# Helical minibinder mutations against an Arthrobacter Tol protein

This site on the biopolymer transporter Tol from Arthrobacter mixes aromatic and aliphatic side chains with aspartates and exposed loop backbone. A binder has to cover the greasy groups while leaving the polar ones with partners or access to water.

Target sequence: MVFDLGTWSAECVFETADFVIEAPNWTPDGAELVVNCDGLLYRTAPRPGGQPQVIFTGSVTDANNDHVISPDGRSLYLSSQDGHLYRVPLTGGDATRITTGEDGLEARYLHGISPDGGTLVHIGVRGDAHGSTTSNIFAVSVEGGRTHRLTDSPHAHDGAEYSPDGRWLYFNSERGSGRPGDSQLFRMRPDGTGMEQLTDDARVNWFPHLSPDGSTLVYLSYPPGVQGHPADETVLLRVADATARGAVDAVELLGGQGTLNVNSWAPDGRRFAYVEYPVPDPAGDGVPAERRR

Starting minibinder, 89 residues: MARLARQTEALIQELSDVFMKYVKGKNRRLSREYKSLMKQLFILLEDARNGRLSRREQREKRREFRRLDRETRRLMRDVRRAYRRWLRR

A model of the two together, with the target as the first chain:
Amino acid sequence: MVFDLGTWSAECVFETADFVIEAPNWTPDGAELVVNCDGLLYRTAPRPGGQPQVIFTGSVTDANNDHVISPDGRSLYLSSQDGHLYRVPLTGGDATRITTGEDGLEARYLHGISPDGGTLVHIGVRGDAHGSTTSNIFAVSVEGGRTHRLTDSPHAHDGAEYSPDGRWLYFNSERGSGRPGDSQLFRMRPDGTGMEQLTDDARVNWFPHLSPDGSTLVYLSYPPGVQGHPADETVLLRVADATARGAVDAVELLGGQGTLNVNSWAPDGRRFAYVEYPVPDPAGDGVPAERRR
Amino acid sequence: MARLARQTEALIQELSDVFMKYVKGKNRRLSREYKSLMKQLFILLEDARNGRLSRREQREKRREFRRLDRETRRLMRDVRRAYRRWLRR
């Protein structure tokens, strides 16, 4: 699905009954969408009648549901279920591992790249000595090396991405509430300072994405009381200013996980891509595609 | 080896095109076979781009391509057959 702010309407550009498609992301030239499906990545036209074509990612065939594309359109960065980040040519090629195990992270979920293309920002998951897990925000050079922790909190964090001017990281976190699972939108400086809470409403808000000029925010909004990041909820895609003020409901859909995981704004700043998971027609096409992290 | 790499890449794209176009109903067997073949084809393509293989290893990779080509074409036929049955529903 592609939503157009100019027409205030959506268009289906690819539909399948059998595959879980996740994380639509525009190439910087606006010519294609890149999506995750079952450990592989595909490119397709952002128009009806496009056919998805698999991207050769070397020996990495277990990508999770997240990826980013370099601003120059030459590189694809992905997070793998093996717990590491990889670089691949966007046109396809061998995968180069970026991260090491030295930071003790059990999993990584890649959501952001700096505007200069030099730094990746990701969620890092770690177990503690008491059997609990933590999810915090980390940064690493695209050339590898030391991973830098940006948050150190028992609260969950997700969706970290740079603003287009590179001055802010936008993310969602439970850190603003005593209610279990109550995720709200935040921003902070790229060094982890200057944290500001942007939303504090009754809904559960995930994955803030800024338009290319930094003026418009789109985010995923779950019904009140939702915990975690479920895949089968009636959700809203909301459009607001860069501080989440003046939010309006652009789309209501069946979805959640996989719907808006990565920044899916087109380069024109007018359109964004998302995924919905409608109930199948009982007469013919089988069950809805399922998604899992 | 450059020829093998081009042949392997073409087979990968053909399999992807057929599978994405014609798999309409949930079919876990066909989806598992697709993923397994793609993984093997990705590994073969990576090896075919490696300029350090011996003559024996090169012959082994060409034999592996012929095996994967047969299996891939079988899967593509199964996918097209499943699609024709789906149209009759």

Every structure and binding outcome here is computed rather than measured. Each design adds one binder mutation to the reference, meaning the best design so far, which is initially the starting sequence.

## E46→F

With E46→F in helix 2, the binder is predicted to underperform the reference. The glutamate sits near the like charge of target D94, whereas phenylalanine rests against that residue. Binder M38 also gains contact with target V54, and binder N50 a hydrogen bond to target D94. These apparently helpful changes do not explain the loss, and E46 stays.

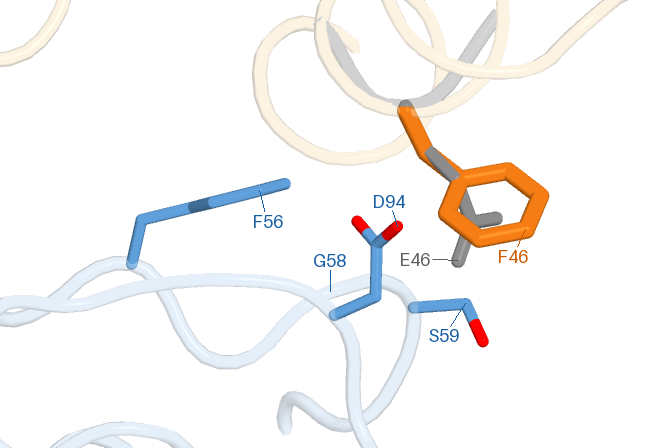
E46→F beside target F56, G58, S59 and D94, with the old side chain gray, the new one orange and target residues blue. Each close-up shows one of several predicted models, with close polar atoms joined by dashes; only those that persist from model to model count as bonds in the text.

## K26→G

With K26→G applied, predicted binding is enhanced, and this design becomes the reference. The loop lysine touches target V287 and hydrogen-bonds through its backbone to target D18, while glycine holds no lasting contact. The benefit may instead come from glycine's backbone freedom, which could ease the turn between the helices.

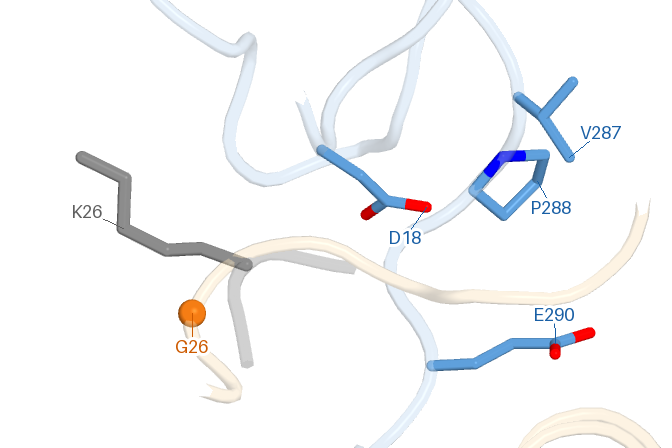
K26→G with target D18, V287, P288 and E290.

## M20→S

What M20→S produces is much weaker predicted binding, so M20 stays. The methionine in helix 1 lies against target F19, Y42 and P52; with serine, the binder cannot be placed reliably. A small polar side chain probably leaves this hydrophobic patch unfilled.

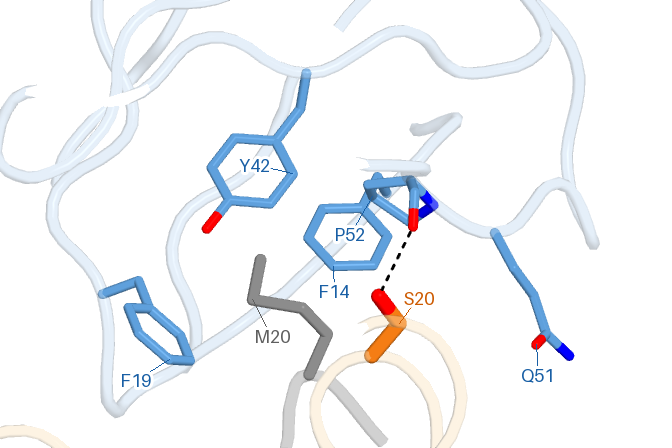
M20→S among target F14, F19, Y42, Q51 and P52.

## L45→H

Given L45→H in helix 2, the binder is expected to bind far worse, and leucine is retained. Both side chains meet target F56, but polar histidine is presumably a poorer cover for that ring. Binder K35 also loses its contacts with target T61 and settles against target D38.

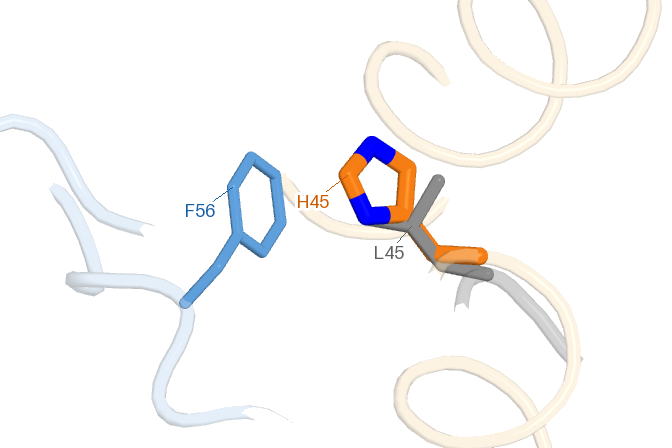
L45→H next to target F56.

## V23→I

Assessed with V23→I in helix 1, the binder is predicted to perform like the reference, which keeps valine. Isoleucine preserves the contact with target D18 and also reaches target F19. The extra methyl group seems to fit without adding much.

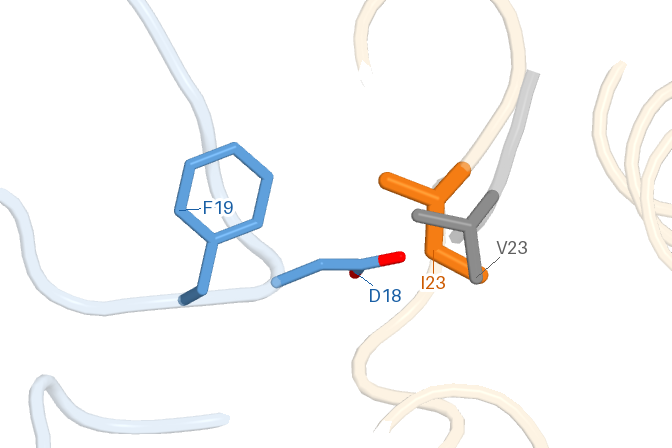
V23→I near target D18 and F19.

## K35→F

With K35→F applied, modelled binding is greatly enhanced, and the mutation is carried forward. The lysine in helix 2 hydrogen-bonds to the backbone of target D38 and T61. Phenylalanine instead nestles among target F19, C37, D38 and Y42, suggesting that this partly aromatic surface rewards burial of a ring.

Other contacts shift too. Binder S31 gains a hydrogen bond to the backbone of target D18, and binder K39 engages target D38 through a salt bridge and a bond to its backbone. Binder Q13 and S16 lose their hold on target V54.

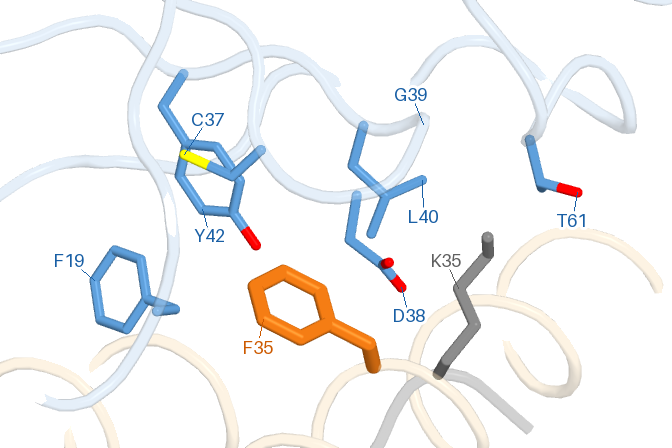
K35→F among target F19, C37, D38, Y42 and T61.

## S16→W

S16→W in helix 1 produces much weaker computed binding and is dropped. Serine only grazes target Y42, P52 and V54, whereas tryptophan spreads across target Q51 through V54 and hydrogen-bonds to the P52 backbone. Binder M20, however, loses contact with target Y42. The bulky ring may win its own contacts at the cost of more valuable packing nearby.

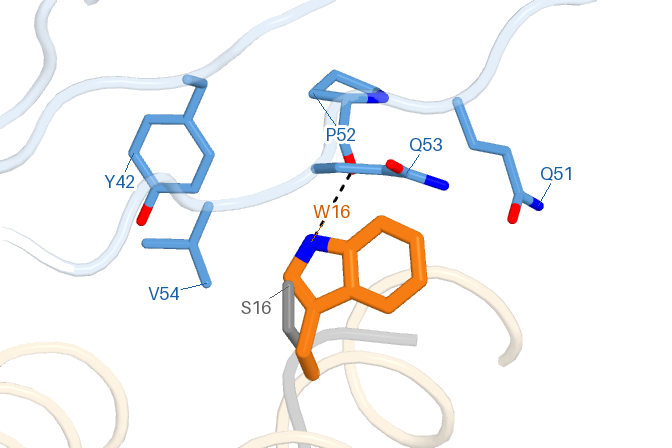
S16→W beside target Y42 and Q51 through V54.

## N27→Y

If the binder is given N27→Y, it is expected to bind about as well as before, and N27 remains. Either loop residue hydrogen-bonds to target D18 through its own backbone, which probably explains why this side-chain swap matters little.

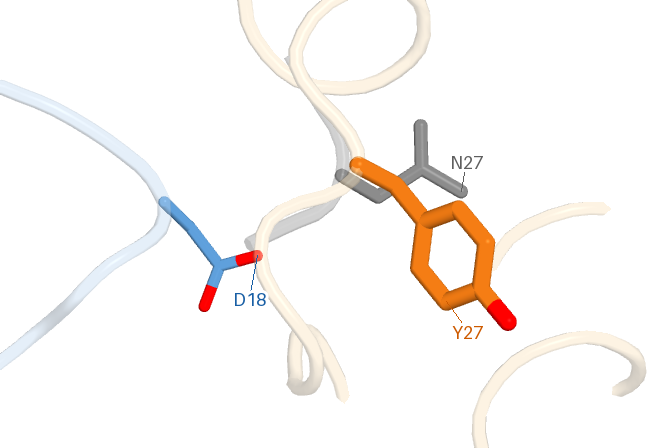
N27→Y next to target D18.

## Y34→I

The design with Y34→I in helix 2 is predicted to fall far below the reference and is set aside. Tyrosine hydrogen-bonds to target Y42, while isoleucine makes no persistent contact with the target. Losing the hydroxyl and the ring's reach is the likely cause.

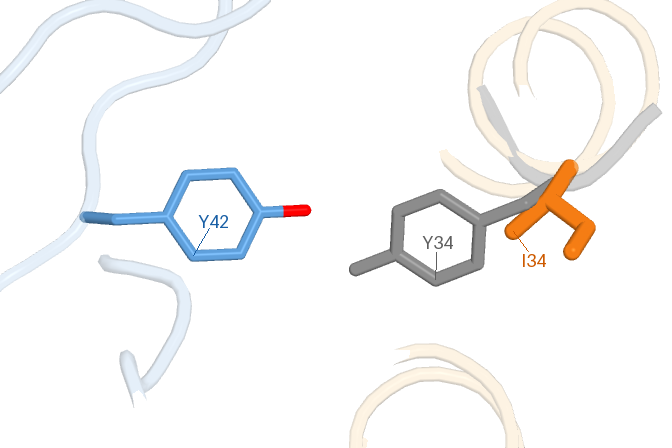
Y34→I beside target Y42.

## Y34→L

With Y34→L applied, predicted binding is sharply reduced, so Y34 stays. Leucine merely brushes target Y42 and cannot hydrogen-bond to it, although binder M38 gains contact with target V54. Since leucine suits helices well, the two aliphatic replacements together point to the lost tyrosine interaction more than to helix stability.

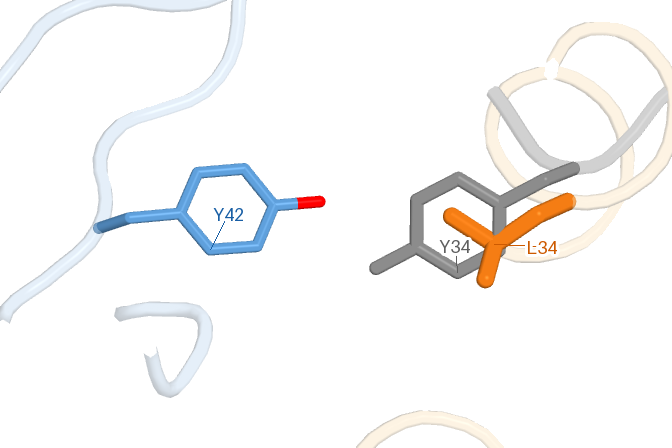
Y34→L beside target Y42.

## N50→Y

What N50→Y produces in helix 2 is weaker modelled binding, and asparagine is kept. Its hydrogen bond to target D94 gives way to simple packing by tyrosine, while binder F35 picks up target L40. The carboxylate plausibly prefers a well-placed donor to a neighbouring ring.

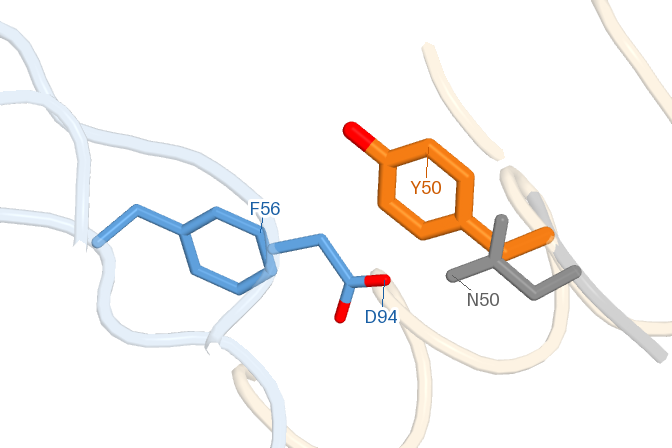
N50→Y near target F56 and D94.

## E46→R

Given E46→R, the binder is expected to bind worse, so the reference is unchanged. Though close to target D94, the glutamate here lies against target G58 and S59 and hydrogen-bonds to both the backbone and side chain of S59. Arginine keeps only the side-chain bond. With phenylalanine also predicted to lose, glutamate's fit to this loop appears to outweigh the nearby like charge.

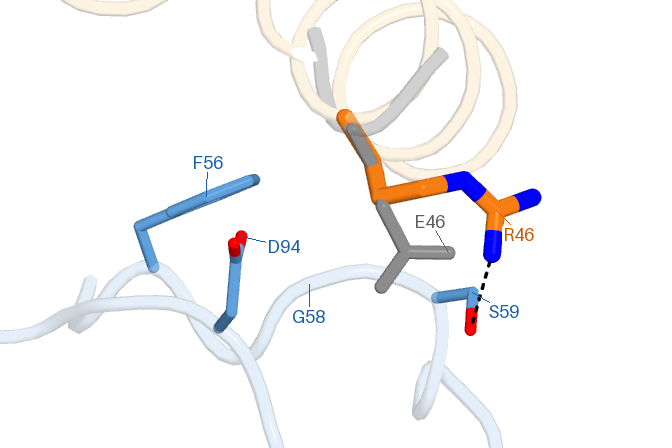
E46→R with target F56, G58, S59 and D94.

## S16→D

Assessed with S16→D, the binder is predicted to outperform the reference and replaces it. Where serine makes only glancing contact, aspartate touches target V54 and hydrogen-bonds to its backbone. A compact acceptor seems to suit this spot better than bulky tryptophan.

Nearby, binder V23 moves from target D18 to target F14 and F19. Target D18 gains contact with binder S31 but loses a bond to the binder's G26 backbone. These shifts may also contribute.

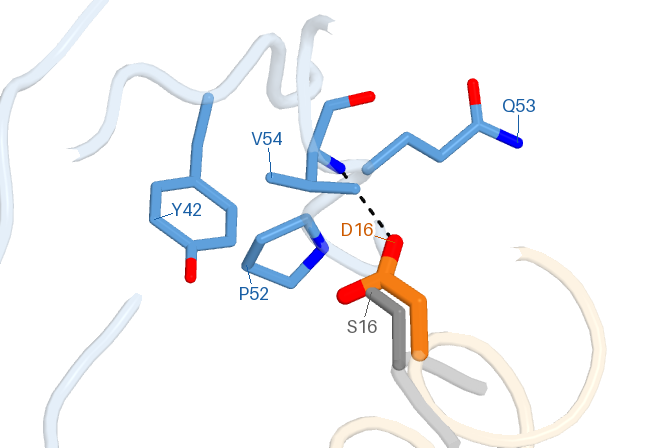
S16→D beside target Y42, P52, Q53 and V54.

## I43→N

With I43→N applied in helix 2, computed binding is roughly maintained, and I43 remains. Both residues lean on target S59, suggesting that this contact does not need a hydrophobic partner.

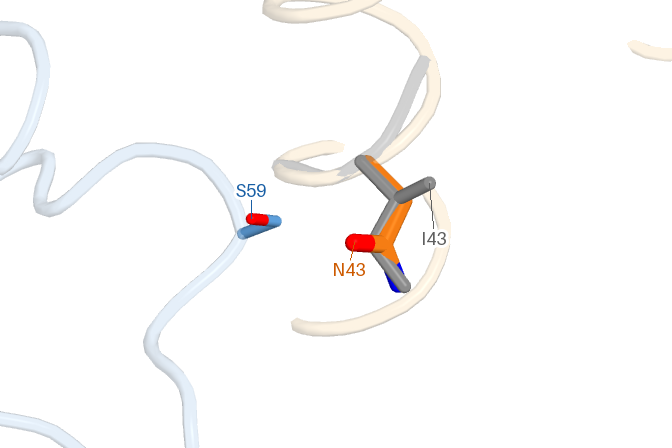
I43→N next to target S59.

## G26→N

G26→N leaves predicted binding essentially unaltered, and glycine stays. Glycine skims target D18, and asparagine skims target D18 and F19, while binder N27 and S31 each lose a contact with D18. Asparagine, like glycine, readily adopts turn conformations, which fits the idea that loop shape matters here.

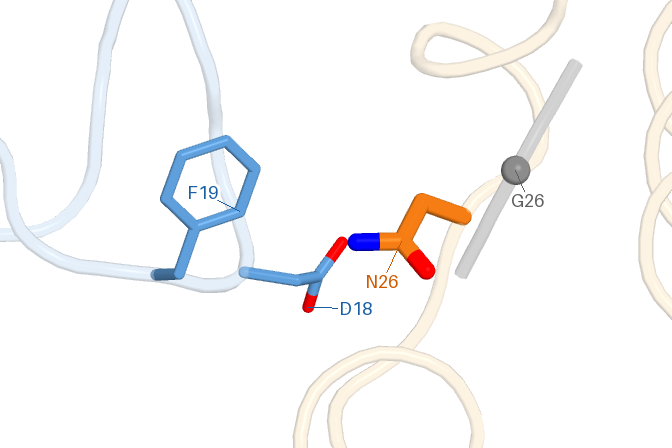
G26→N near target D18 and F19.

## K39→R

If the binder is given K39→R in helix 2, it is expected to bind worse, so lysine is retained. Arginine preserves the salt bridge and backbone hydrogen bond with target D38 and still touches target T61, but it lacks lysine's packing against target D38 and L40. Binder V23 also loses target F14 and F19, and binder R28 loses target D18. The larger charged group may disturb how the helices sit.

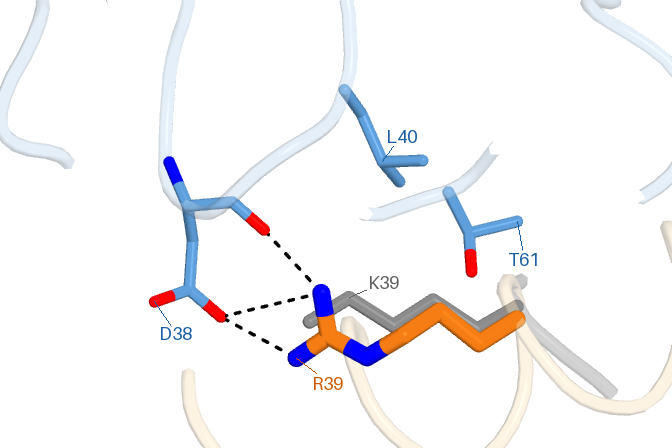
K39→R among target D38, L40 and T61.

## R28→K

The design with R28→K in helix 2 is predicted to perform like the reference, which keeps arginine. Both side chains rest against target D18, and a new hydrogen bond from binder N50 to target D94 brings no evident benefit. Either long, basic residue appears adequate.

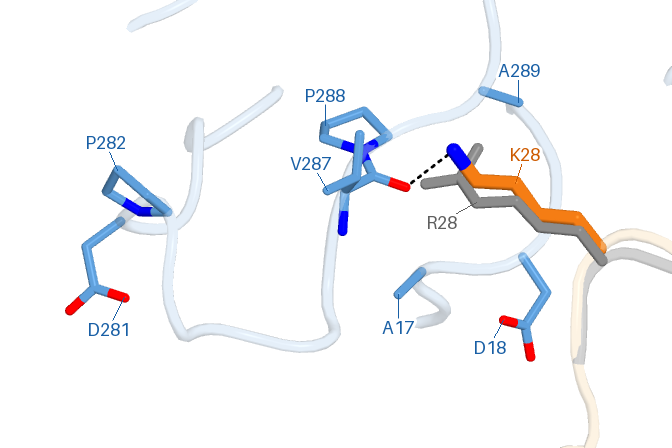
R28→K with target A17, D18, D281 and V287.

## What the target wants from a binder

The best design combines K26→G, K35→F and S16→D, and is predicted to bind far better than the start, with a confidently modelled interface.

Final sequence: MARLARQTEALIQELDDVFMKYVKGGNRRLSREYFSLMKQLFILLEDARNGRLSRREQREKRREFRRLDRETRRLMRDVRRAYRRWLRR

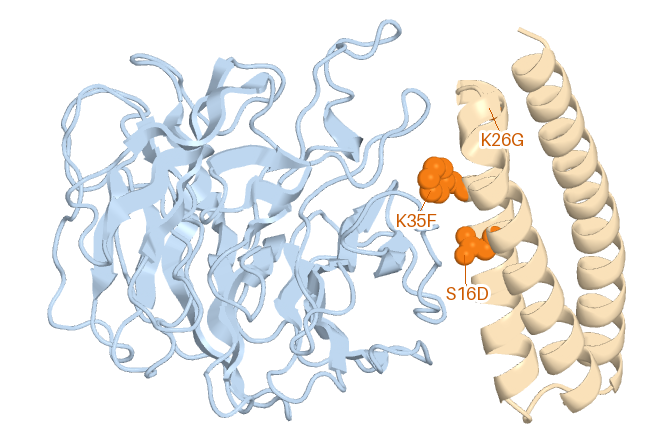
The final complex, with the target pale blue, the binder pale orange and side chains that differ from the start as orange spheres.

The predictions favor a hydrophobic core in which binder M20 and F35 cover target F19 and Y42, and binder L45 covers target F56. Binder F19, M38 and F42 extend this packing, though no mutation tests them.

Around that core, they favor specific polar side chains on the binder: D16 for the backbone of target V54, Y34 for target Y42, K39 for target D38 and E46 for target S59. Asparagine is preferred to tyrosine at binder position 50, and turn-friendly glycine or asparagine suits position 26. Binder positions 23, 27, 28 and 43 tolerate the replacements tried.

They disfavor polar replacements in the binder's core, such as serine at 20 or histidine at 45, along with tryptophan at 16, aliphatic residues at 34 and arginine at 39. They also argue against trading binder E46 for phenylalanine or arginine merely to remove a like-charge pairing.